Side-chain changes in a nanobody directed at an FHA domain

The target was an FHA domain-containing protein from Euteleostomi, with the sequence: MPLHGKIVVIKRSGGDGTEFPLTATCLFGRKPDCDIRIQLPQVSKEHCRIDFNENKEVILTNLSSVNPTRVNGAVLQQSERLKHGDVITVIDRSFRFEYPPAPTPKKRASIGGKSDFKVI

The starting nanobody, numbered sequentially like the target, was: ELQLVESGGGLVQAGGSLTVSCAASGRTDGIRPMGWSRQAPGKERELVAVISYKGSTAYADTVKGRFTISRDNAKNTLYLQMNSLKPEDTAMYYCAAYRMADDAEPYWGQGTQVTVSG

This is the structural model for those sequences.
């Protein structure tokens, strides 16, 4: 059952933060209407974008002419196909792309807001 | 405190249509994607539709072409239009909301039951 995967915010303290399920496109940038909004002055209004192409490939495209987008530490030139586990970095904010095979997650019995970290 | 309340569930015959809604209230700033998950008795909860803040969508293959997710950001309301319903669509349908920069898991509503007979 493919949905388009997710983005996991990597907290500056090093642990995993919020997960964002992806749709066909995901815009990173400073603008208020970006899907991943990064409120830093060094971040372009539209900094980079994830798109799914018709072959179900996940393409990250740099849109910033001012500051780099990095994938696994390396500067992204124009675009790159993302793989499960790749880390996108914009300035000092990092995000991991996940598109795992879908193991059956454990059922959660949680109090408000908590859930299993496995992909559903 | 963000709260999600689903409504619009009910009993419908196979081939019929139904719209379920989810109203978000409280701390609604910072919500980005929203989605619908469902859980049938004895089965795992599955994500069936998701919509981004800008309106881009994705669907599970089992509902694609039959279900339409939409949102009204001004009303903080999420919708799921379900057409061509089948008995296997019978489930509790849950609204989910995902906040930016939150350490918490998705916020969930209490669910609304959809039962498809025939």
């Amino acid at each position: 059952m493919p949905l388009h995967g997710k983005i996991v915010v990597i907290k500056r303290s090093g642990g995993d933060g919020t997960e964002f399920p992806l749709t066909a496109t995901c815009l990173f940038g400073r603008k208020p209407d970006c899907d991943i909004r990064i409120q830093l002055p060094q971040v372009s209004k539209e900094h980079c974008r994830i798109d799914f192409n018709e072959n179900k490939e996940v393409i990250l495209t740099n849109l910033s002419s001012v500051n780099p987008t990095r994938v696994n530490g390396a500067v992204l030139q124009q675009s790159e196909r993302l793989k499960h586990g790749d880390v996108i970095t914009v300035i000092d904010r990092s995000f991991r792309f996940e598109y795992p095979p879908a193991p059956t997650p454990k059922k959660r019995a949680s109090i408000g807001g908590k859930s299993d970290f496995k992909v559903i | 405190e963000l709260q999600l309340v689903e409504s619009g569930g009910g009993l419908v015959q196979a081939g019929g249509s139904l719209t379920v809604s989810c109203a978000a209230s409280g701390r609604t700033d910072g919500i980005r994607p929203m989605g619908w998950s469902r859980q049938a008795p004895g089965k795992e909860r599955e994500l069936v539709a998701v919509i981004s803040y800008k309106g881009s969508t994705a669907y599970a293959d089992t509902v694609k072409g039959r279900f339409t997710i939409s949102r009204d950001n001004a009303k903080n309301t999420l919708y799921l239009q379900m057409n061509s319903l089948k008995p296997e669509d019978t489930a509790m349908y849950y609204c989910a909301a995902y906040r930016m920069a939150d350490d918490a898991e998705p916020y969930w509503g209490q669910g609304t039951q959809v039962t498809v007979s025939g």

All structures and effects on binding described here came from computation, and none was measured.

The first design changed binder arginine 32 to isoleucine, tyrosine 59 to phenylalanine and tyrosine 98 to glutamine. Arg32 had rested on target Phe20 and hydrogen-bonded to the backbone of target Pro32, near the like charge of Arg37. Tyr59 had grazed target Pro2 and Leu3, and Tyr98 had lain against target Glu19 and Pro21. The combination was predicted to be strongly deleterious relative to the parent, meaning the best design so far. It yielded no reliable binding arrangement, and no single change could be blamed.

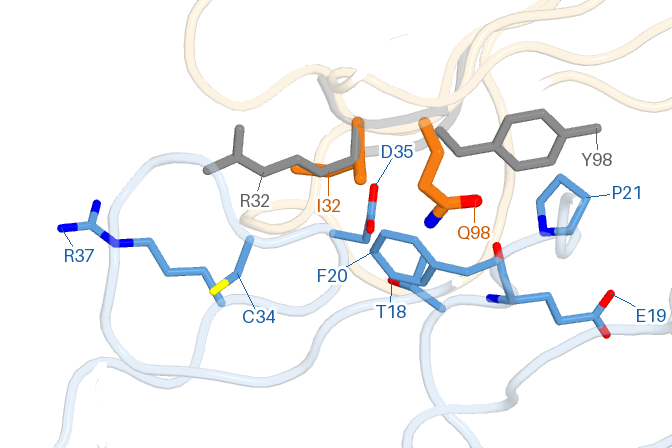
Arginine 32 to isoleucine and tyrosine 98 to glutamine, laid onto the parent's pose, with old side chains gray, new ones orange and target residues, including Phe20 and Pro21, blue. In every panel, a dashed line is a polar contact in that particular model; the description keeps to bonds found in a majority of the models.

The second design changed binder serine 56 to threonine in CDR2, where the serine had hydrogen-bonded to target Thr23 and the backbone of Ala24. Predicted affinity was lower. The binder's placement became uncertain; perhaps the added methyl group hindered those bonds in this parent's orientation.

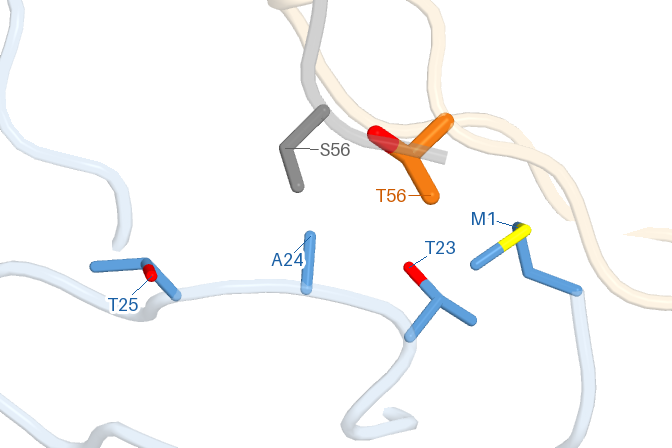
Serine 56 to threonine, beside target Thr23 and Ala24.

Next, binder arginine 32 was changed to valine, proline 33 to threonine and serine 52 to valine. Arg32 and Pro33 of CDR1 had both touched target Phe20, while Ser52 had brushed target Thr23 and Asp35. This design was predicted to bind much more weakly. Its contacts could not be assigned, but the new residues may have covered Phe20 poorly.

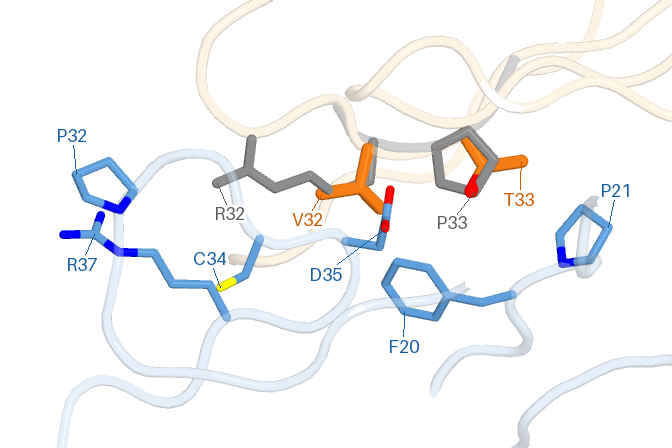
Arginine 32 to valine and proline 33 to threonine, laid onto the parent's pose by target Phe20 and Pro21.

Binder tyrosine 98, the CDR3 residue lying against target Glu19 and Pro21, was then changed to aspartate. The change was predicted to be very harmful. No dependable complex emerged, plausibly because a packing ring had given way to a negative charge beside Glu19.

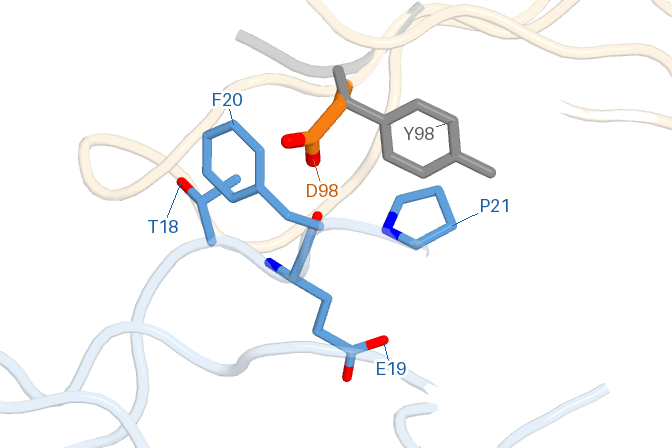
Tyrosine 98 to aspartate, laid onto the parent's pose by target Glu19 and Pro21.

The fifth design changed binder arginine 32 to glycine, lysine 54 to glutamate and tyrosine 98 to leucine, whose target partners had included Phe20, Asp33 and Pro21, respectively. Together these were predicted to destabilize the complex severely. The geometry was unresolved, although lost packing and repulsion between Glu54 and target Asp33 were both possible causes.

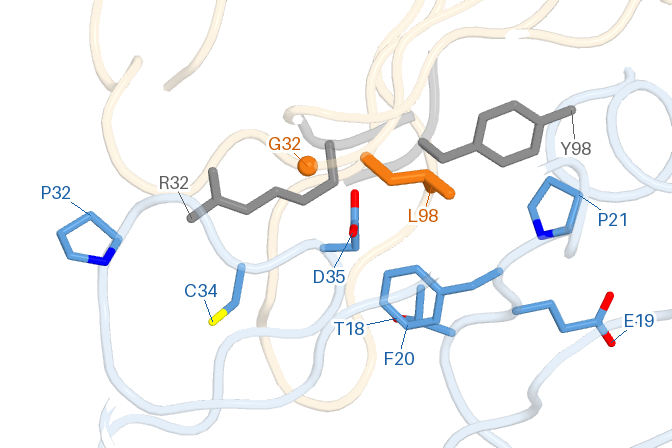
Tyrosine 98 to leucine and arginine 32 to glycine, with target Glu19, Phe20 and Pro21.

The sixth changed binder serine 56 to tyrosine, threonine 57 to methionine and aspartate 103 to leucine. Ser56 had bonded to target Thr23 and Ala24, Thr57 had skimmed them, and Asp103 had touched target Lys11. Predicted affinity was far lower. The binder could not be placed with confidence, and tyrosine may have been too bulky for the serine's site.

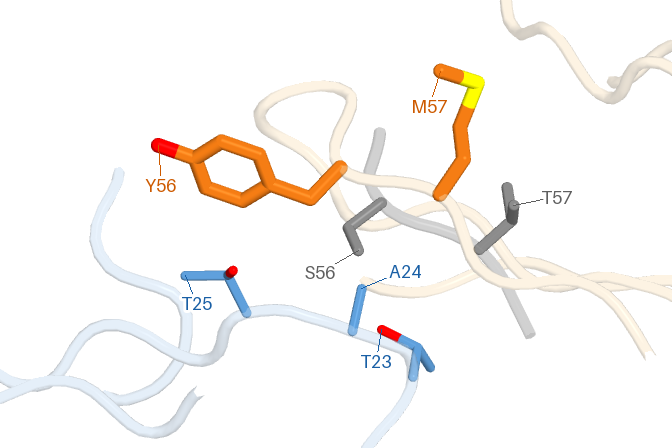
Serine 56 to tyrosine and threonine 57 to methionine, near target Thr23, Ala24 and Thr25.

In the seventh design, binder isoleucine 51 became leucine, serine 56 threonine and tyrosine 98 arginine. Ile51 had just reached target Thr23, the partner of Ser56, while Tyr98 had covered target Glu19 and Pro21. The set was predicted to be highly deleterious. No trustworthy interface remained to explain this; a positive charge near Glu19 apparently did not compensate for what was lost.

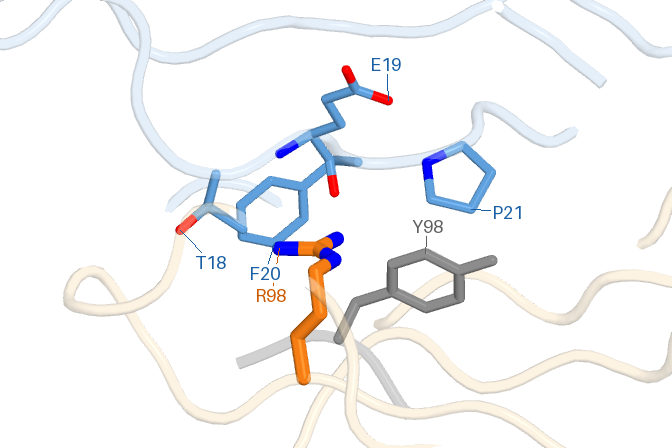
Tyrosine 98 to arginine, laid onto the parent's pose near target Glu19 and Pro21.

The eighth design changed binder glutamate 105, a CDR3 residue with no consistent target contact, to serine. This was predicted to be beneficial, and the design became the parent. The binder shifted, bringing Ser105 lightly against target Thr18 and binder Val50 onto target Thr23. The serine's own contact explained little, but removing a negative charge may have eased the approach to the strand bearing target Glu19.

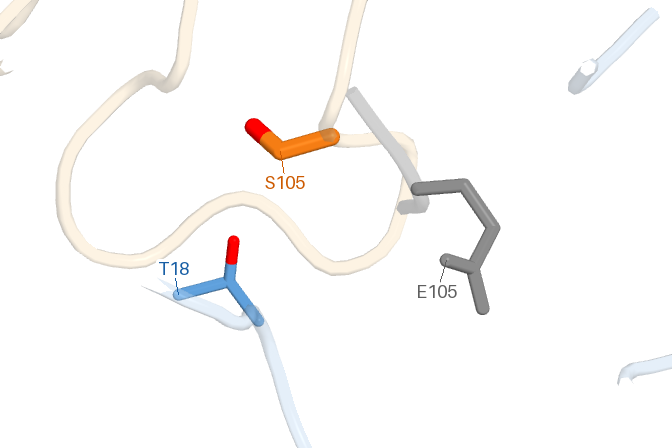
Glutamate 105 to serine near target Thr18, with the old binder laid onto the new pose.

On this parent, binder proline 33 was changed to tryptophan, tyrosine 53 to phenylalanine and methionine 100 to tryptophan. Pro33 had sat on target Phe20 and Pro21, Tyr53 had grazed target Asp35, and Met100 had contacted target Phe20, Ile36 and Arg37. Binding was predicted to be much weaker. No clear arrangement was found; two new indole rings may have crowded a region already holding binder Tyr98.

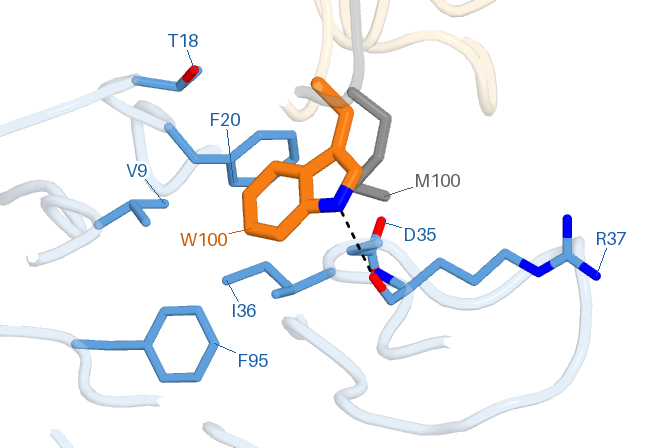
Methionine 100 to tryptophan, among target Val9, Phe20, Ile36 and Arg37.

The tenth design also changed binder proline 33 to tryptophan and tyrosine 53 to phenylalanine, this time with tyrosine 98 to asparagine. In the parent, Tyr98 had shared target Phe20 and Pro21 with binder Pro33. The changes were predicted to stabilize the complex, and all were carried forward. In a shifted pose, Trp33 covered target Glu19, Phe20 and Pro21, and both it and Asn98 hydrogen-bonded to the Glu19 backbone. Phe53 lay along target Asp33 to Asp35, and binder Arg32 and Lys54 gained bonds to that loop's backbone, although binder Ser56 lost its bond to target Ala24. Comparison with the preceding design suggested that Trp33 needed a smaller neighbour at position 98, but the two also differed at position 100.

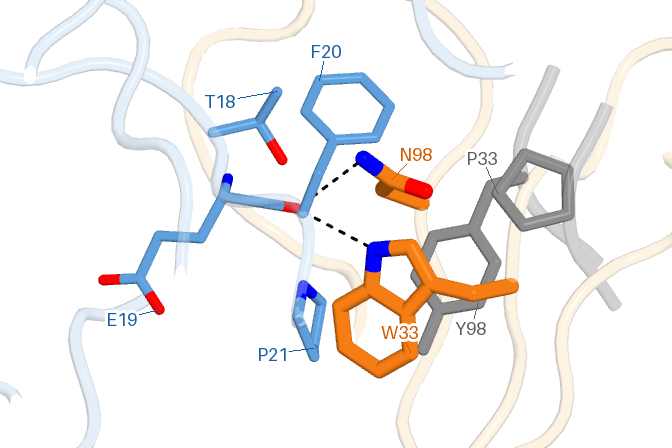
Proline 33 to tryptophan and tyrosine 98 to asparagine, against target Thr18 to Pro21.

The eleventh design changed binder serine 56 to threonine, methionine 100 to tryptophan and alanine 101 to proline. By then Ser56 only skimmed target Thr23 and Ala24, Met100 loosely met target Thr18, Phe20 and Gln39, and Ala101 rested on Phe20. The design was predicted to bind more tightly and became the parent. With the binder repositioned, Trp100 packed against target Val9, Thr18, Phe20 and Arg37 and hydrogen-bonded to the Arg37 backbone. Thr56 bonded to Thr23 and touched Ala24, while Pro101 scarcely reached Gln39. The indole probably filled space that methionine had left open, although its share was not isolated here. Thr56 and Trp100 had both appeared in unfavorable designs, so their value seemed to depend on their surroundings.

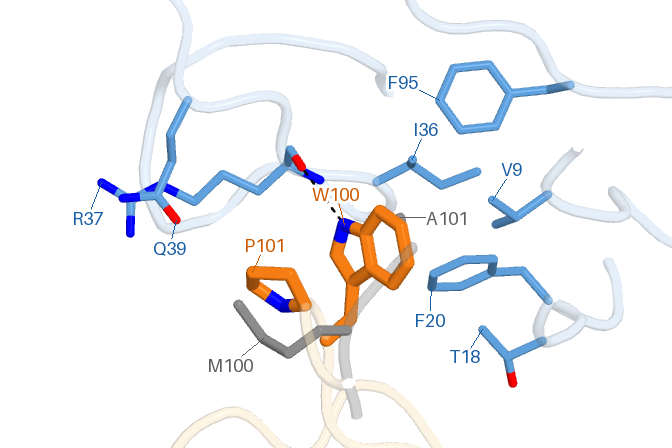
Methionine 100 to tryptophan and alanine 101 to proline, with target Val9, Phe20, Arg37 and Gln39.

Binder arginine 32 was next changed to leucine. It had lain on target Phe20, near Arg37, and bonded to the backbones of target Pro32 and Cys34. The change was predicted to be severely harmful. No reliable pose remained, suggesting that hydrogen bonds unavailable to a leucine side chain outweighed any repulsion from Arg37.

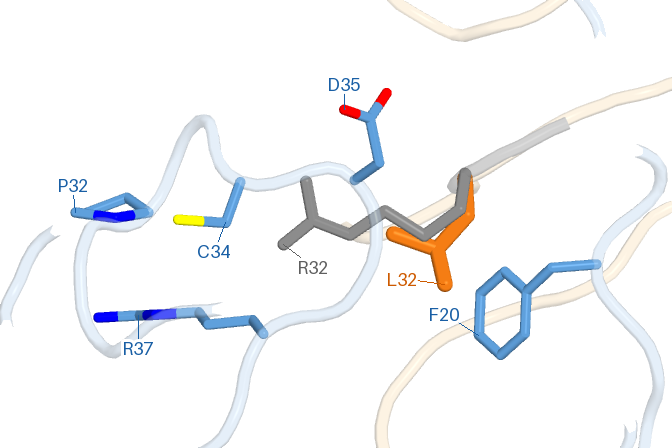
Arginine 32 to leucine, laid onto the parent's pose by target Phe20, Pro32 and Cys34.

The thirteenth design changed binder tryptophan 33 to leucine, alanine 58 to aspartate and serine 105 to glutamate. Trp33 had engaged target Glu19 to Pro21, Ala58 had nestled among target Met1, Leu3 and Thr23, and Ser105 had touched target Thr18. Predicted affinity fell sharply. The new contacts were uncertain, and either the missing indole or the added carboxylates could have been responsible.

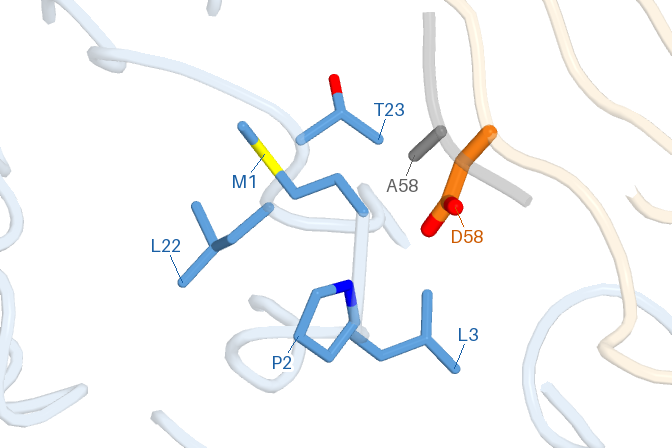
Alanine 58 to aspartate, beside target Met1, Leu3 and Thr23.

The fourteenth changed binder lysine 54 to leucine, tyrosine 59 to tryptophan and asparagine 98 to threonine. Lys54 had formed a salt bridge with target Asp35 and bonded to the Asp33 backbone. Tyr59 had paired its backbone with those of target Met1 and Leu3, and Asn98 had bonded to target Thr18 and Glu19. These changes were predicted to destabilize the complex greatly. In the altered pose, Leu54 only brushed the aspartates, Trp59 held Met1 but lost the Leu3 bond, and Thr98 kept the Glu19 bond while merely packing on Thr18. The lost polar contacts probably outweighed a new bond between binder Asp102 and target Thr18.

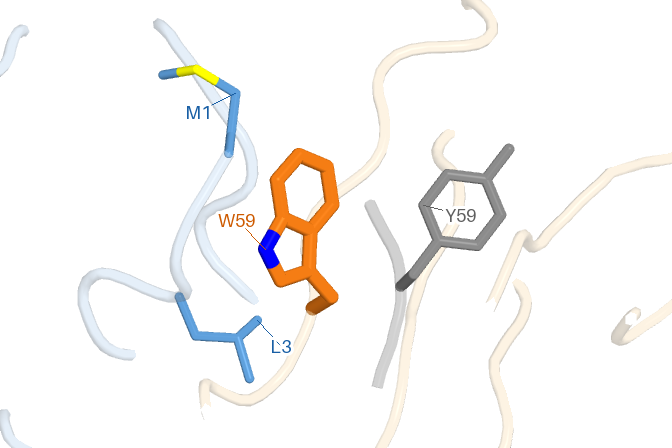
Tyrosine 59 to tryptophan, with target Met1 and Leu3.

The fifteenth design returned binder phenylalanine 53 to tyrosine, threonine 56 to serine and tryptophan 100 to methionine. On the target, these had met Asp33, Thr23 and the patch around Phe20, respectively. The reversal was predicted to be strongly deleterious. As the binder moved, Tyr53 gained a bond to the Asp33 backbone, but Ser56 made none to Thr23 and Met100 packed only on target Arg37. Reduced coverage at position 100 was a likely contributor.

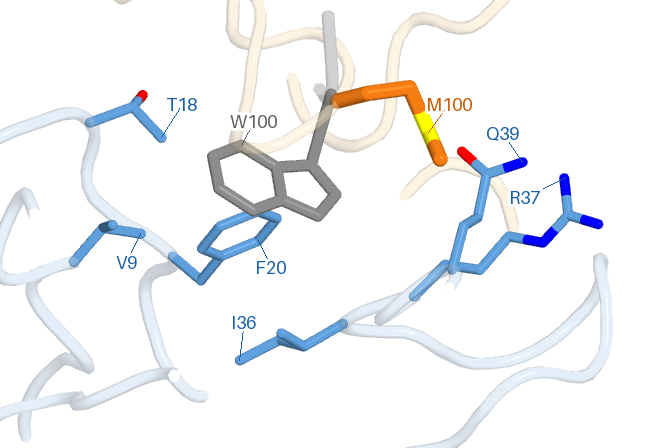
Tryptophan 100 to methionine, among target Val9, Thr18, Phe20 and Arg37.

Binder tryptophan 100, which had spanned target Val9, Thr18, Phe20 and Arg37, was then changed alone to leucine. This design was predicted to bind far more weakly. Leucine made only glancing contacts and lost the bond to the Arg37 backbone, while binder Asn98 and Pro101 moved onto Phe20. The single change suggested that this site needed the indole's breadth or hydrogen bonding as well as its hydrophobicity.

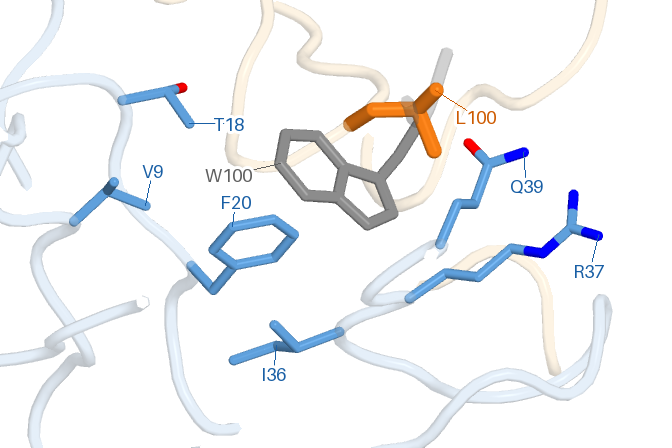
Tryptophan 100 to leucine, with target Val9, Thr18, Phe20 and Arg37.

The seventeenth design changed binder tryptophan 33 to proline, alanine 58 to asparagine and proline 106 to valine. Trp33 had covered target Phe20 and Pro21, Ala58 had met target Met1, Leu3 and Thr23, and Pro106 had touched target Thr18. The combination was predicted to be very harmful. Its interface was undefined, but proline may no longer have sufficed at position 33 once binder Tyr98 was gone.

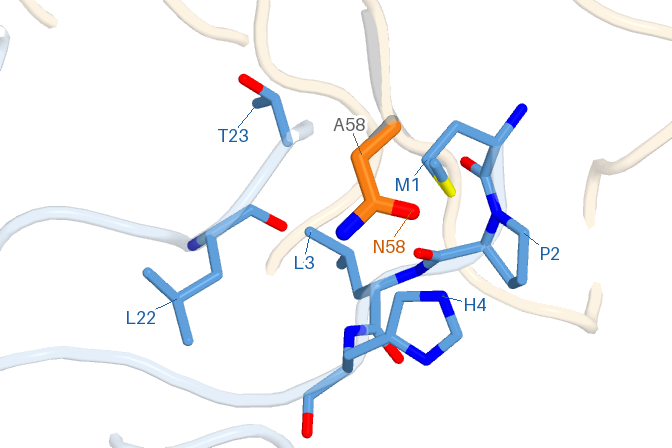
Alanine 58 to asparagine, laid onto the parent's pose by target Met1, Leu3 and Thr23.

Binder proline 101, in faint contact with target Gln39, was next changed to leucine. Predicted affinity was much lower. The pose shifted and Leu101 settled on target Val9 and Phe20, while binder Trp100 lost its packing on both and on Thr18. Leucine appeared to compete with its neighbour for the same surface, and losing proline may also have loosened the loop.

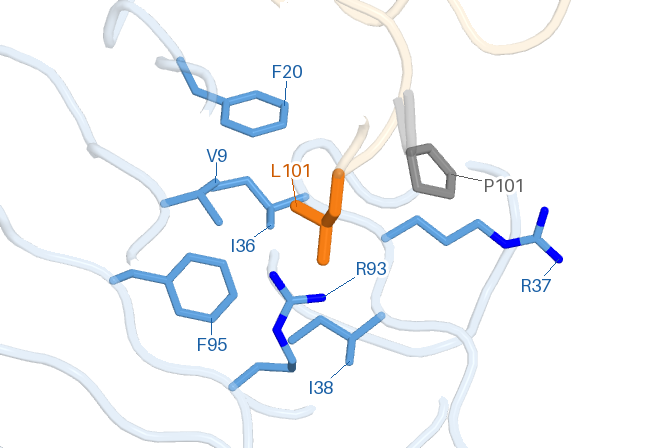
Proline 101 to leucine, near target Val9, Phe20 and Arg37.

The nineteenth design changed binder alanine 58 to glutamate, asparagine 98 to tyrosine and tryptophan 100 to methionine. Ala58 had adjoined the target's N terminus, Asn98 had bonded to target Thr18 and Glu19, and Trp100 had covered the patch around target Phe20. The set was predicted to be highly deleterious. No credible pose was obtained, leaving a buried charge, crowding of binder Trp33 and loss of Trp100 as possible reasons.

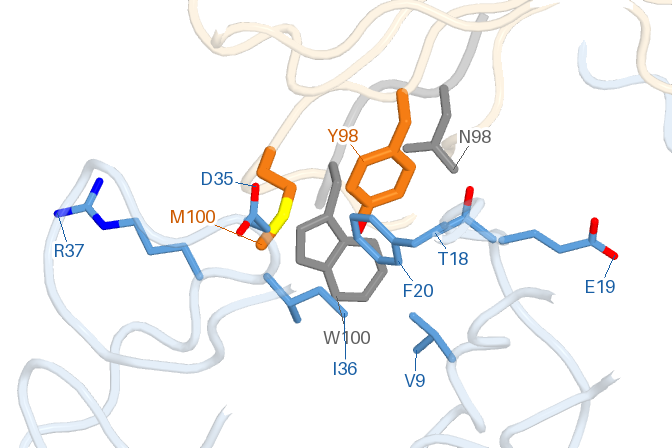
Tryptophan 100 to methionine and asparagine 98 to tyrosine, with target Thr18, Glu19, Phe20 and Arg37.

The best design overall was the eleventh, predicted to bind far more tightly than the starting nanobody. It carried Trp33, Phe53, Thr56, Asn98, Trp100, Pro101 and Ser105, in the sequence: ELQLVESGGGLVQAGGSLTVSCAASGRTDGIRWMGWSRQAPGKERELVAVISFKGTTAYADTVKGRFTISRDNAKNTLYLQMNSLKPEDTAMYYCAANRWPDDASPYWGQGTQVTVSG

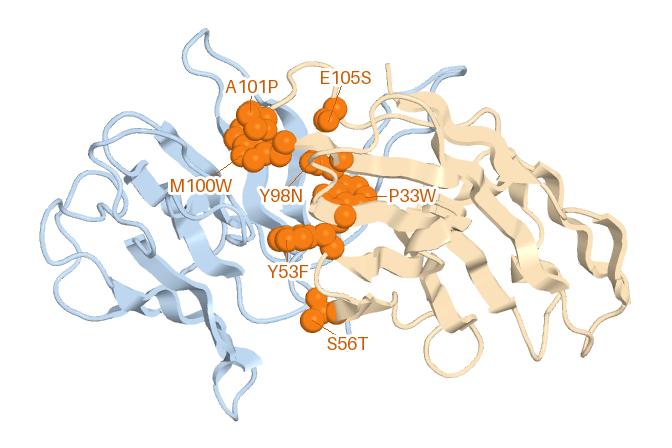
The whole final complex, with the target pale blue, the binder pale orange and side chains differing from the start as orange spheres.

The predictions favored a binder that covered the target strand from Thr18 to Pro21 with broad rings while hydrogen-bonding to exposed backbone. Single changes gave the clearest support to binder Trp100, to Pro101 beside it, and to Arg32 reaching the backbone of target Pro32 and Cys34. Serine was also preferred over glutamate at binder position 105. Support came only from combined changes for binder Trp33 with a small polar Asn98, for Phe53 and a positive Lys54 at the target's acidic loop, and for a compact Ala58 and backbone-paired Tyr59 at its N terminus. Binder position 56 suited a small hydroxyl side chain, with the choice apparently depending on the pose.

The predictions disfavored aliphatic replacements for binder Arg32 or Trp100, a competing leucine at 101, and acidic residues at 98 or 105. Less certainly, they argued against negative charge at 54 or 58, bulk at 56, and tyrosine at 98 once tryptophan occupied position 33.